The target was a cysteine desulfurase from Actinomycetota.

Target sequence: MIELDCRDLPCPRPIIELAKALPGVAVGDLLAVVARDPAARHDVPAWCRMRGQEYVGEERADDGAPRYVVRRLT

Starting nanobody (VHH) sequence, numbered sequentially rather than by an antibody scheme: QVQLVESGGGLVQAGGSLRLSCAASGFTDRIYFYAWFRRAPGKEREFVAAIDADEDFIFYTDSVKGRFTISRDHAKNTVSLQMNSLRPEDTAVYYCATEIPNRNELYWGQGTRVTVSA

The two are predicted to dock like this:
């Protein structure tokens, strides 16, 4: 699983990185974004709805930072 | 020296429209994106909208989606925020921000005040 390290990046940067990285992930495969900015909890699912991708859920990275998992559908 | 200058703030009644502009100057590095943020009284600054340098990526926070439109004018090196169907909860100081590649830091404008009356 590809994981984007956006821990120190303020919104909207984690969403921009997610959008840029997703085409490099095979359709059906997962991509994770680790982000500390609280806005990402709302923004990652919103981006998925807007772009027709699957928001799988929120996990925790090894250091406790929020880890958002999406699946490429298109 | 880098500079962002916002304009277009003011007082408007609910349901009205307002257009904010942000002029960028002094940037010698490629600009990765432009964003608008806002800070309501007593609250932390929150993200509103972003547009990347090539206009291939545009993203809005849910509360403004369908009402606000972000756009660029490459000839004038400006970014704009068209705000329609304004609500009292949109009252805030609006800040333009940009980031240069390889930096984890935003450059901020001074802010422009928007007041939406009931």
């Amino acid at each position: 699983m590809i994981e984007l390290d956006c821990r120190d990046l303020p919104c909207p940067r984690p969403i921009i990185e997610l959008a840029k990285a997703l085409p490099g992930v095979a359709v059906g495969d997962l991509l994770a974004v680790v982000a500390r900015d609280p806005a990402a909890r709302h923004d990652v699912p919103a981006w998925c709805r807007m772009r027709g991708q699957e928001y799988v859920g929120e996990e925790r990275a090894d250091d406790g930072a929020p880890r958002y998992v999406v699946r490429r559908l298109t | 020296q880098v500079q962002l200058v916002e304009s277009g703030g003011g007082l408007v009644q609910a349901g009205g429209s307002l257009r904010l502009s942000c002029a960028a100057s002094g940037f010698t590095d490629r600009i990765y994106f432009y964003a608008w943020f806002r800070r309501a009284p007593g609250k932390e600054r929150e993200f509103v909208a972003a547009i990347d340098a090539d206009e291939d990526f545009i993203f809005y926070t849910d509360s403004v989606k369908g009402r606000f439109t972000i756009s660029r004018d490459h000839a004038k090196n400006t970014v704009s925020l068209q705000m329609n169907s304004l609500r009292p909860e949109d009252t805030a100081v609006y800040y333009c921000a940009t980031e240069i590649p390889n930096r984890n830091e935003l450059y901020w404008g001074q802010g422009t005040r928007v007041t939406v009356s009931a």

All structures and changes in binding were predicted by a computational model, and none was measured.

## Variant 1: F57L

In the starting design, which served as the first baseline, the binder's CDR2 residue F57 lay against target I15, I16, A19 and W47. Swapping it for leucine ranked worse. The variant could not be placed on the target with confidence, so its contacts were unknown. Leucine is hydrophobic but smaller than phenylalanine, and it may have covered this nonpolar helical surface less well than a flat ring.

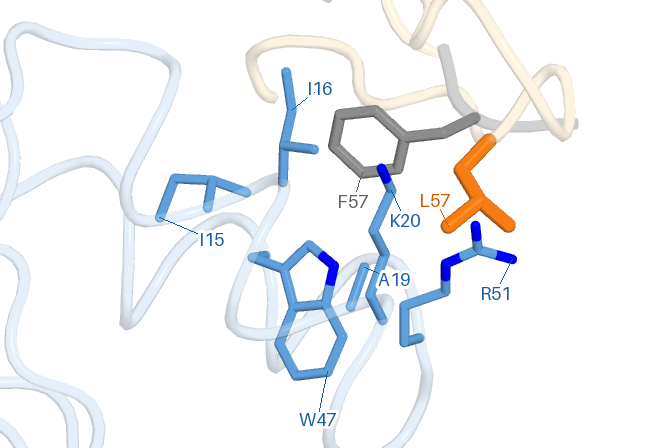
F57L near target I15, I16, A19 and W47, with the old side chain in gray, the new one in orange and target residues in blue. Here and below, any dashes link polar atoms that lie close in one sampled model; the text follows the consensus of the predictions, so the two can differ.

## Variant 2: F57Y

F57Y added a hydroxyl to the same binder ring, which touched target I15, I16, A19 and W47. The swap was computed to be unfavorable, and no reliable pose emerged. An aromatic ring alone was evidently not enough, perhaps because the hydroxyl needed more room or a hydrogen-bond partner that the patch did not offer.

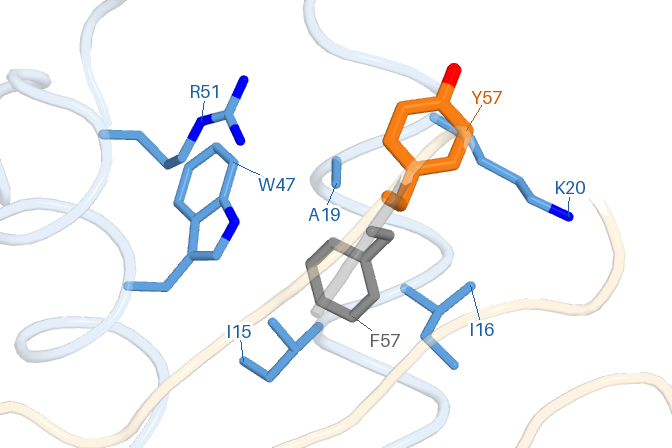
F57Y beside target I15, I16, A19 and W47.

## Variant 3: A35Y, A50F, F57Y and E99Y

This variant combined F57Y with aromatic replacements for binder A35 and A50, both in contact with target P12, and for E99, which formed a salt bridge with target R13. It ranked far worse than the baseline and had no dependable pose. Large rings in place of the alanines may have crowded P12, although the removal of the salt bridge and the already unfavorable F57Y could also have contributed.

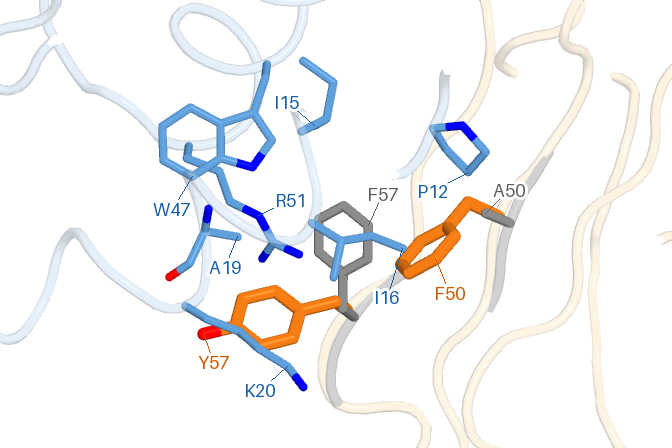
F57Y and A50F laid onto the baseline pose, with target P12, I15, I16, A19 and W47.

## Variant 4: A35E

The binder's A35, in CDR1, met target P12 alongside binder F33, F37, F47 and A50. Glutamate at this position was computed to be unfavorable. The model gave no trustworthy arrangement of the complex, but a longer, charged side chain would be expected to fit poorly in the nonpolar pocket around the proline.

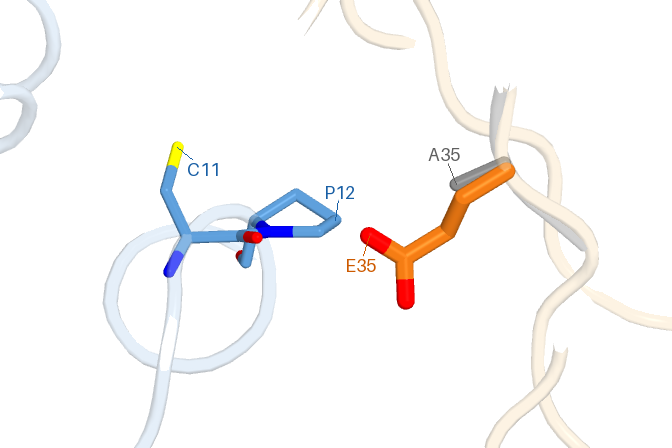
A35E superimposed on the baseline pose, next to target C11 and P12.

## Variant 5: D52E, F57L and L106H

Binder D52 had no stable target contact, F57 covered the patch around target I15 and I16, and L106 in CDR3 rested on target P10. Swapping them together ranked worse, and the binding geometry was left uncertain. F57L had been unfavorable alone and could have accounted for the result, so little was learned about D52E or L106H.

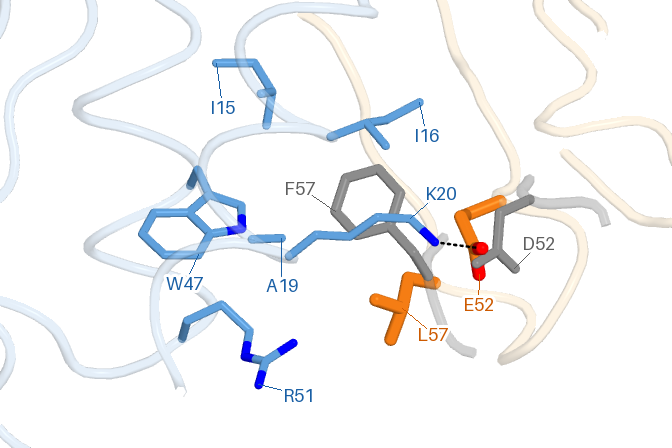
F57L and D52E with target I15, I16, A19, K20 and W47.

## Variant 6: F57W

Tryptophan replaced binder F57, offering a larger ring system to target I15, I16, A19 and W47. The variant ranked worse than the baseline. W57 retained only the contact with A19, and binder F37 lost its contact with target C11. The indole probably could not settle where the phenyl ring had been. Together with the leucine and tyrosine results, this suggested a site sensitive to side-chain size and shape.

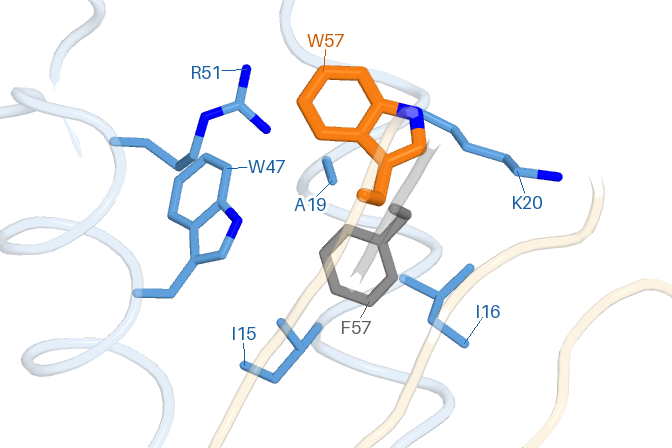
F57W alongside target I15, I16, A19 and W47.

## Variant 7: E55D, F57L, I58T and E99M

Besides F57 on its hydrophobic patch, these swaps affected binder E55, which had no consistent partner, I58, which grazed target M50 and R51, and E99, which paired with target R13. The combination was computed to be unfavorable. Its pose was too uncertain to interpret. F57L and the loss of the charge pair were both plausible causes.

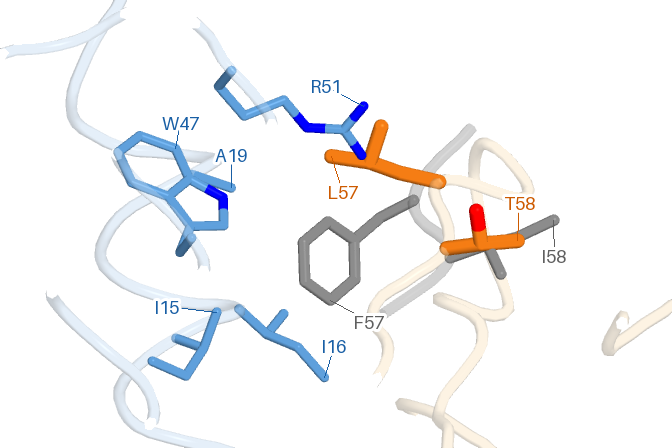
F57L and I58T near target I15, I16, A19, W47 and R51.

## Variant 8: F33Y, Y34F, I58T and E99M

In the binder's CDR1, F33 lay against target P12 and I16, while Y34 made no lasting contact. Their swaps were combined with I58T, at the edge of the interface, and E99M, which removed the acidic partner of target R13. The variant ranked far worse, and the model did not settle on a pose. No swap could be singled out, though methionine would have offered the arginine bulk without a complementary charge.

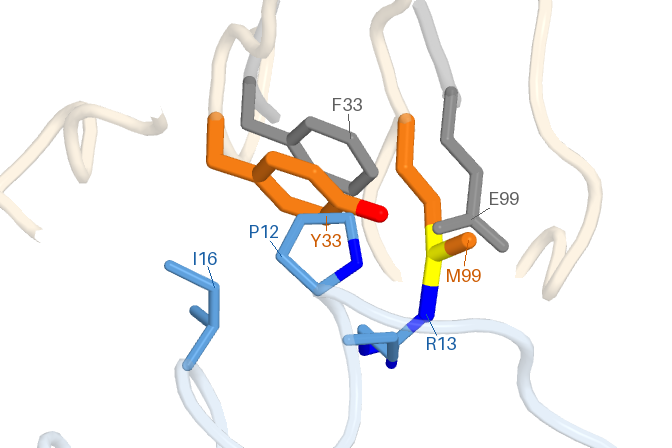
F33Y and E99M with target P12, R13 and I16.

## Variant 9: F33Y, E99G and L106N

Here F33Y, at the contact with target P12 and I16, was joined by swaps in the binder's CDR3. E99G removed the side chain paired with target R13, and L106N put an amide in place of the leucine on target P10. This variant ranked far better and became the baseline, carrying all three swaps forward.

Y33 kept the contacts with P12 and I16 and also reached R13, while G99 had no stable contact. N106 formed a hydrogen bond to the backbone of target C11, and binder F57 lost its contact with target W47. Glycine may have made room for R13 to lie against the tyrosine ring, with asparagine anchoring the target's loop through its main chain. The swaps were not tested separately, and F33Y had also appeared in the much poorer variant 8, so the gain could be assigned only to the combination.

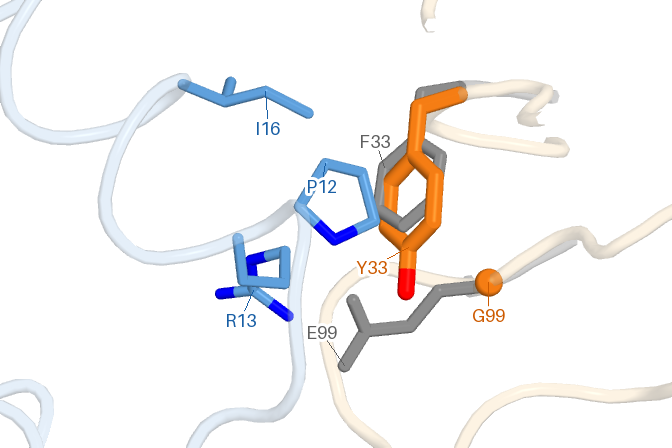
F33Y and E99G with target P12, R13 and I16.

## Variant 10: Y32H, N104L and N106H

In the new baseline, binder Y32 lay against target R13, I16 and K20 and hydrogen-bonded to E17. Binder N104 touched target D8 and L9, and N106 held the backbone of C11. Replacing all three was computed to be strongly unfavorable.

The binder adopted a different pose. H32 had no steady partner, L104 met target D43 and M50, and H106 touched C11 while hydrogen-bonding to D43. Losing the polar anchors on both the target's helix and its loop may have destabilized the earlier orientation.

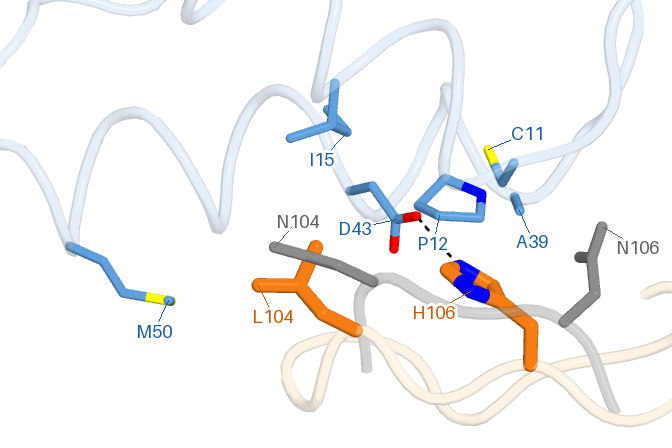
N104L and N106H near target C11, D43 and M50, with the baseline binder laid onto the variant's pose.

## Variant 11: I58W, F59S, E105A and N106H

Binder F59 covered target D43, A46, W47 and M50, and N106 bonded to the backbone of target C11. Binder I58 and E105 only brushed target M50 and P10, respectively. With all four swapped, the design ranked far worse and could not be positioned reliably. Serine was probably too small and polar to replace the ring of F59, though N106H or the other swaps may have added to the loss.

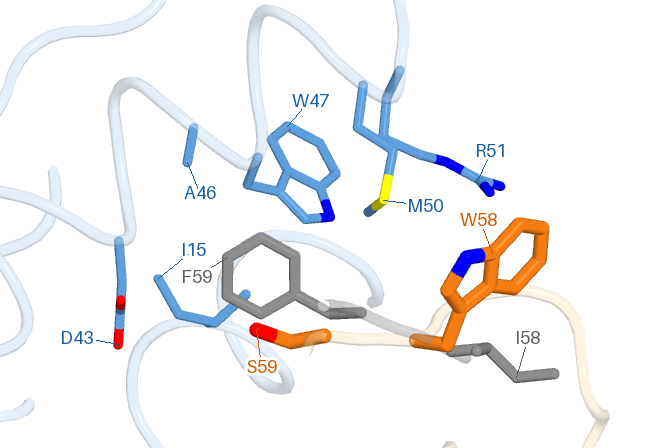
F59S and I58W beside target D43, A46, W47, M50 and R51.

## Variant 12: Y32Q, A50I and E105M

These swaps replaced binder Y32, which engaged target R13, I16, E17 and K20, along with A50 on target P12 and E105 at the fringe of target P10. The result was computed to be highly unfavorable.

Q32 made only glancing contact with R13 and K20, I50 touched P12 and I16, and M105 remained marginal. Binder K65 gained a contact with target M50, and the backbone of binder R103 bonded to R13. However, binder A35, D52 and F59 lost their respective contacts with target P12, K20 and D43. Removing the tyrosine ring likely loosened the hold on the helix, and the bulkier isoleucine may have shifted P12 in its pocket.

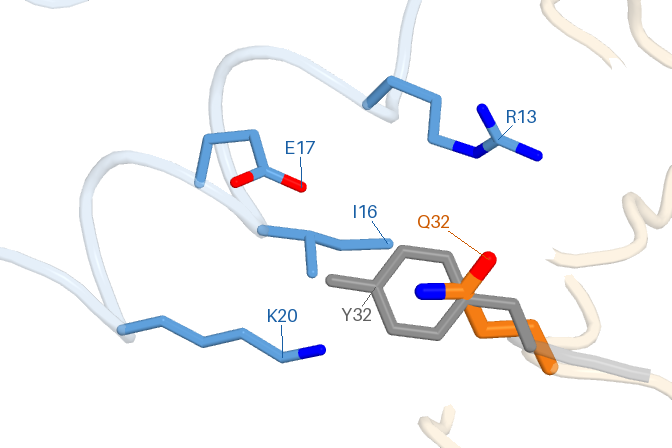
Y32Q with target R13, I16, E17 and K20.

## Variant 13: D52K

Binder D52 formed a salt bridge with target K20 in this baseline, and D52K reversed its charge. The variant ranked about the same and was not carried forward. K52 lay against target I16, while binder Y32 lost its packing against K20. Either the salt bridge contributed little, as is common for exposed charge pairs, or the lysine's aliphatic stem made up for it.

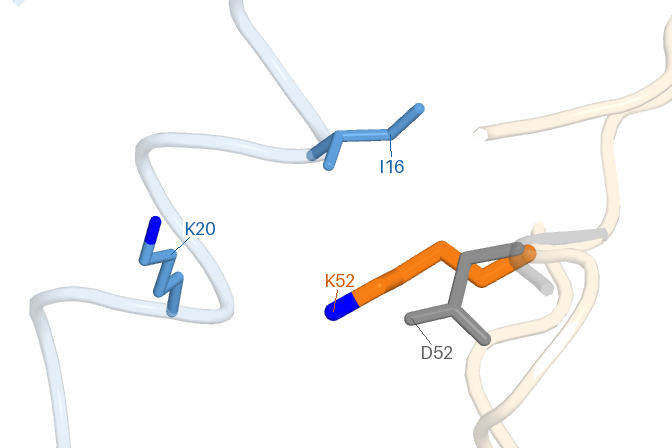
D52K next to target I16 and K20.

## Variant 14: D56G, I58T, R103E and E105H

All four binder positions were peripheral. D56 had no persistent contact, and I58, R103 and E105 skimmed target M50, R13 and P10, respectively. The swaps were computed to be favorable, and all were kept in the next baseline.

T58 and E103 made backbone hydrogen bonds with target R51 and R13, respectively, whereas G56 stayed clear of the target and H105 remained marginal. Elsewhere, binder D54 gained a salt bridge with target K20, binder D62 bonded to target H42, and binder F57 lost contact with target I15. Replacing a positive charge near R13 with a negative one may have let CDR3 approach more closely, but no individual swap could be credited.

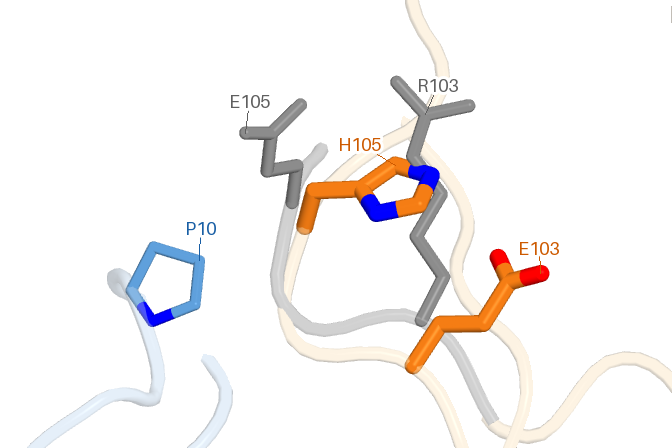
R103E and E105H, shown with target P10.

## Variant 15: Y32D, A50T and F59W

Binder Y32 lay along target R13, I16, E17 and K20, with a hydrogen bond to E17. Binder A50 touched target P12, and F59 spanned target I15, D43, A46, W47 and M50. The variant that replaced them ranked far worse.

D32 formed salt bridges with R13 and K20 but sat close to the like charge of E17. T50 still met P12, and W59 kept the phenylalanine's partners except D43. Binder F57 regained I15, while the salt bridges from binder D52 and D54 to K20 disappeared, as did the bond from T58 to target R51. The new charge pairs apparently did not offset these losses, the missing tyrosine ring and the repulsion from E17.

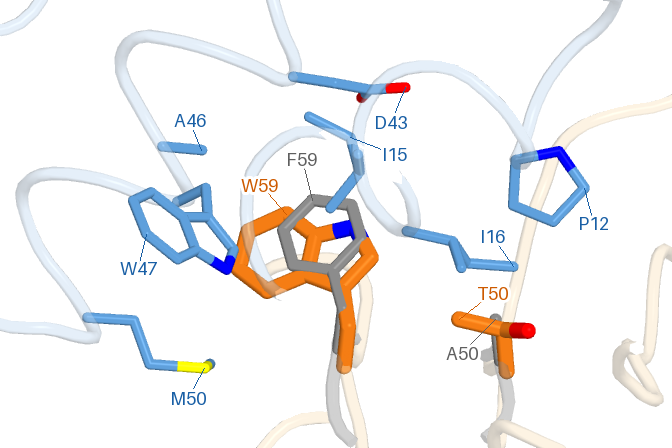
F59W and A50T among target P12, I15, D43, A46, W47 and M50.

## Variant 16: A53L

Binder A53, in CDR2, had no regular contact with the target. Enlarging it to leucine was computed to be unfavorable. L53 found no partner either, but binder Y32 lost its packing against target E17 and binder D62 lost its hydrogen bond to target H42. Local contacts did not explain the result, which may have reflected a change in loop shape.

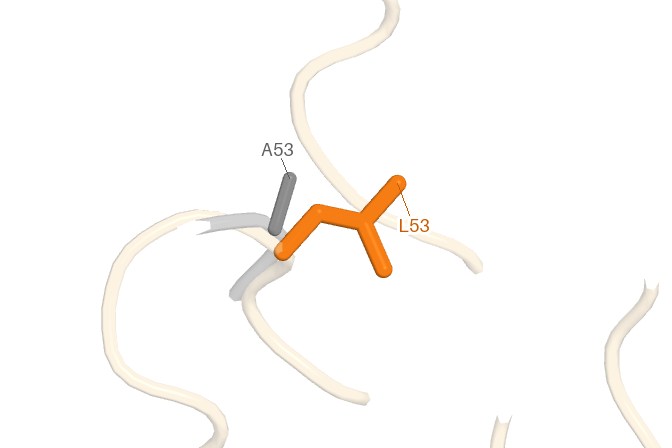
A53L in the binder, with no target residue near enough to be drawn.

## Variant 17: F59Y, I100D and H105I

F59Y added a hydroxyl to the binder ring lying on target I15, D43, A46, W47 and M50. The accompanying swaps altered I100 and H105, which made only faint contact with target R13 and P10, respectively. This design ranked far worse than the baseline and yielded no credible pose. The hydroxyl may have been hard to accommodate on a largely nonpolar surface, although effects of the CDR3 swaps could not be excluded.

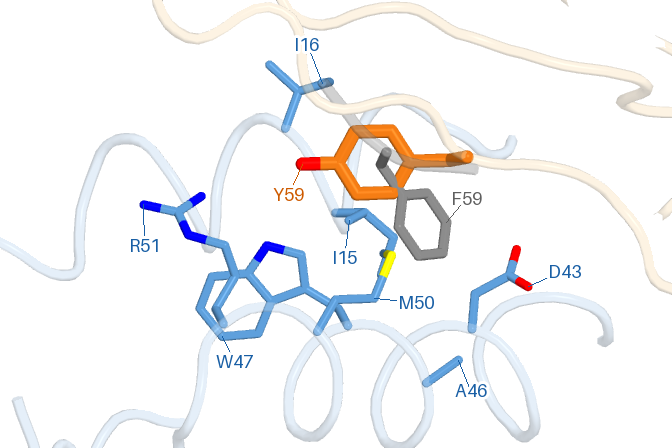
F59Y near target I15, D43, A46, W47 and M50.

## Variant 18: P101R

Binder P101, in CDR3, made a backbone hydrogen bond with target R13. The swap to arginine ranked better and entered the baseline. R101 preserved that bond, while binder D54 lost its salt bridge with target K20 and binder D62 lost its bond to target H42. These contacts did not account for the gain. One possibility was that removing proline's backbone constraint let the loop sit more comfortably around R13.

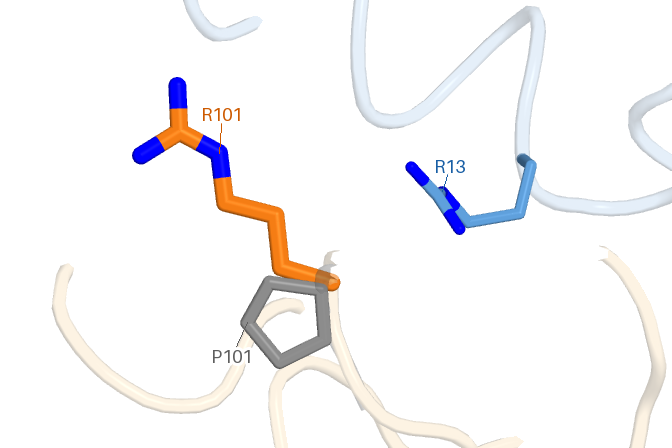
P101R beside target R13.

## Variant 19: Y33A

Y33A removed the binder ring that contacted target P12, R13 and I16. The swap was computed to be strongly unfavorable and left no well-defined pose. As a single swap, it isolated the importance of this side chain, which probably filled the space where the target's loop joined its helix.

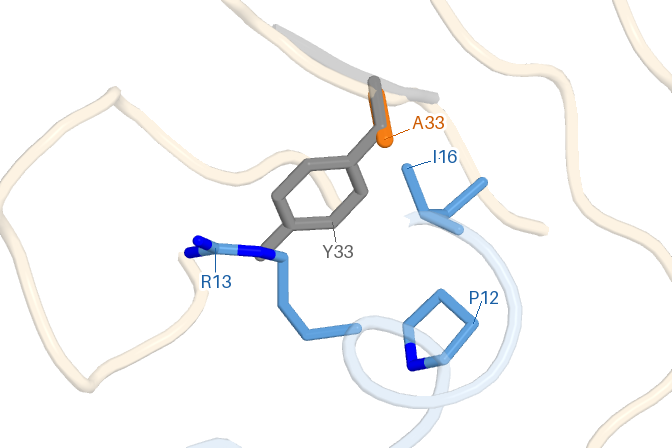
Y33A placed on the baseline pose, with target P12, R13 and I16.

## Final design and predicted preferences

Variant 18 was the best design, ranking far better than the start, and its interface was predicted with confidence. It carried F33Y, D56G, I58T, E99G, P101R, R103E, E105H and L106N.

Final sequence: QVQLVESGGGLVQAGGSLRLSCAASGFTDRIYYYAWFRRAPGKEREFVAAIDADEGFTFYTDSVKGRFTISRDHAKNTVSLQMNSLRPEDTAVYYCATGIRNENHNYWGQGTRVTVSA

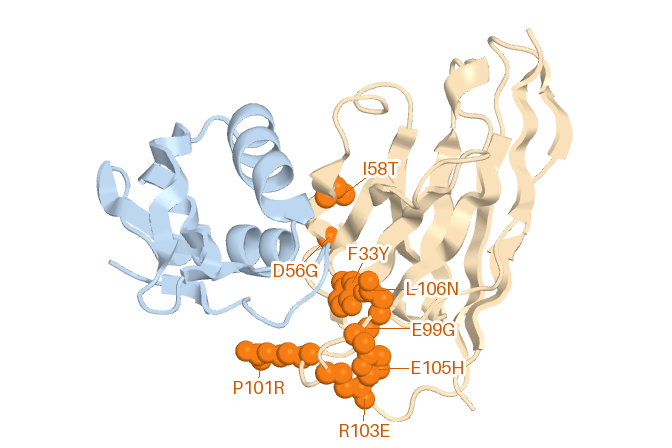
The whole final complex, with the target in pale blue, the binder in pale orange and side chains that differ from the start as orange spheres.

The predictions favored a nonpolar pocket around target P12, built from the binder's aromatic Y33, F37 and F47 and its small A35 and A50. Removing the ring at 33 or placing glutamate at 35 was unfavorable. Every variant with a larger residue at 50 also ranked far worse, though each carried other swaps.

On the target's helices, the predictions favored tyrosine at binder position 32, which lay against R13 and K20 and hydrogen-bonded to E17, and phenylalanine at 57 and 59. F57, which finished against target A19 and K20, outranked leucine, tyrosine and tryptophan in the starting design. F59 covered target I15, D43, A46, W47 and M50. The evidence for Y32 and F59 came only from combined swaps.

Around this core, the favored designs combined glycine at binder position 99 with hydrogen bonds involving the backbone, linking binder N106 to target C11 and binder R101 and E103 to target R13. Salt bridges from binder D52 to target K20 and from binder D62 to target R49 were present at the end, but gaining or losing a charge pair was a poor guide to rank. Overall, the predictions favored keeping the fitted aromatic rings, avoiding extra bulk or charge beside P12, and refining the polar contacts of CDR3.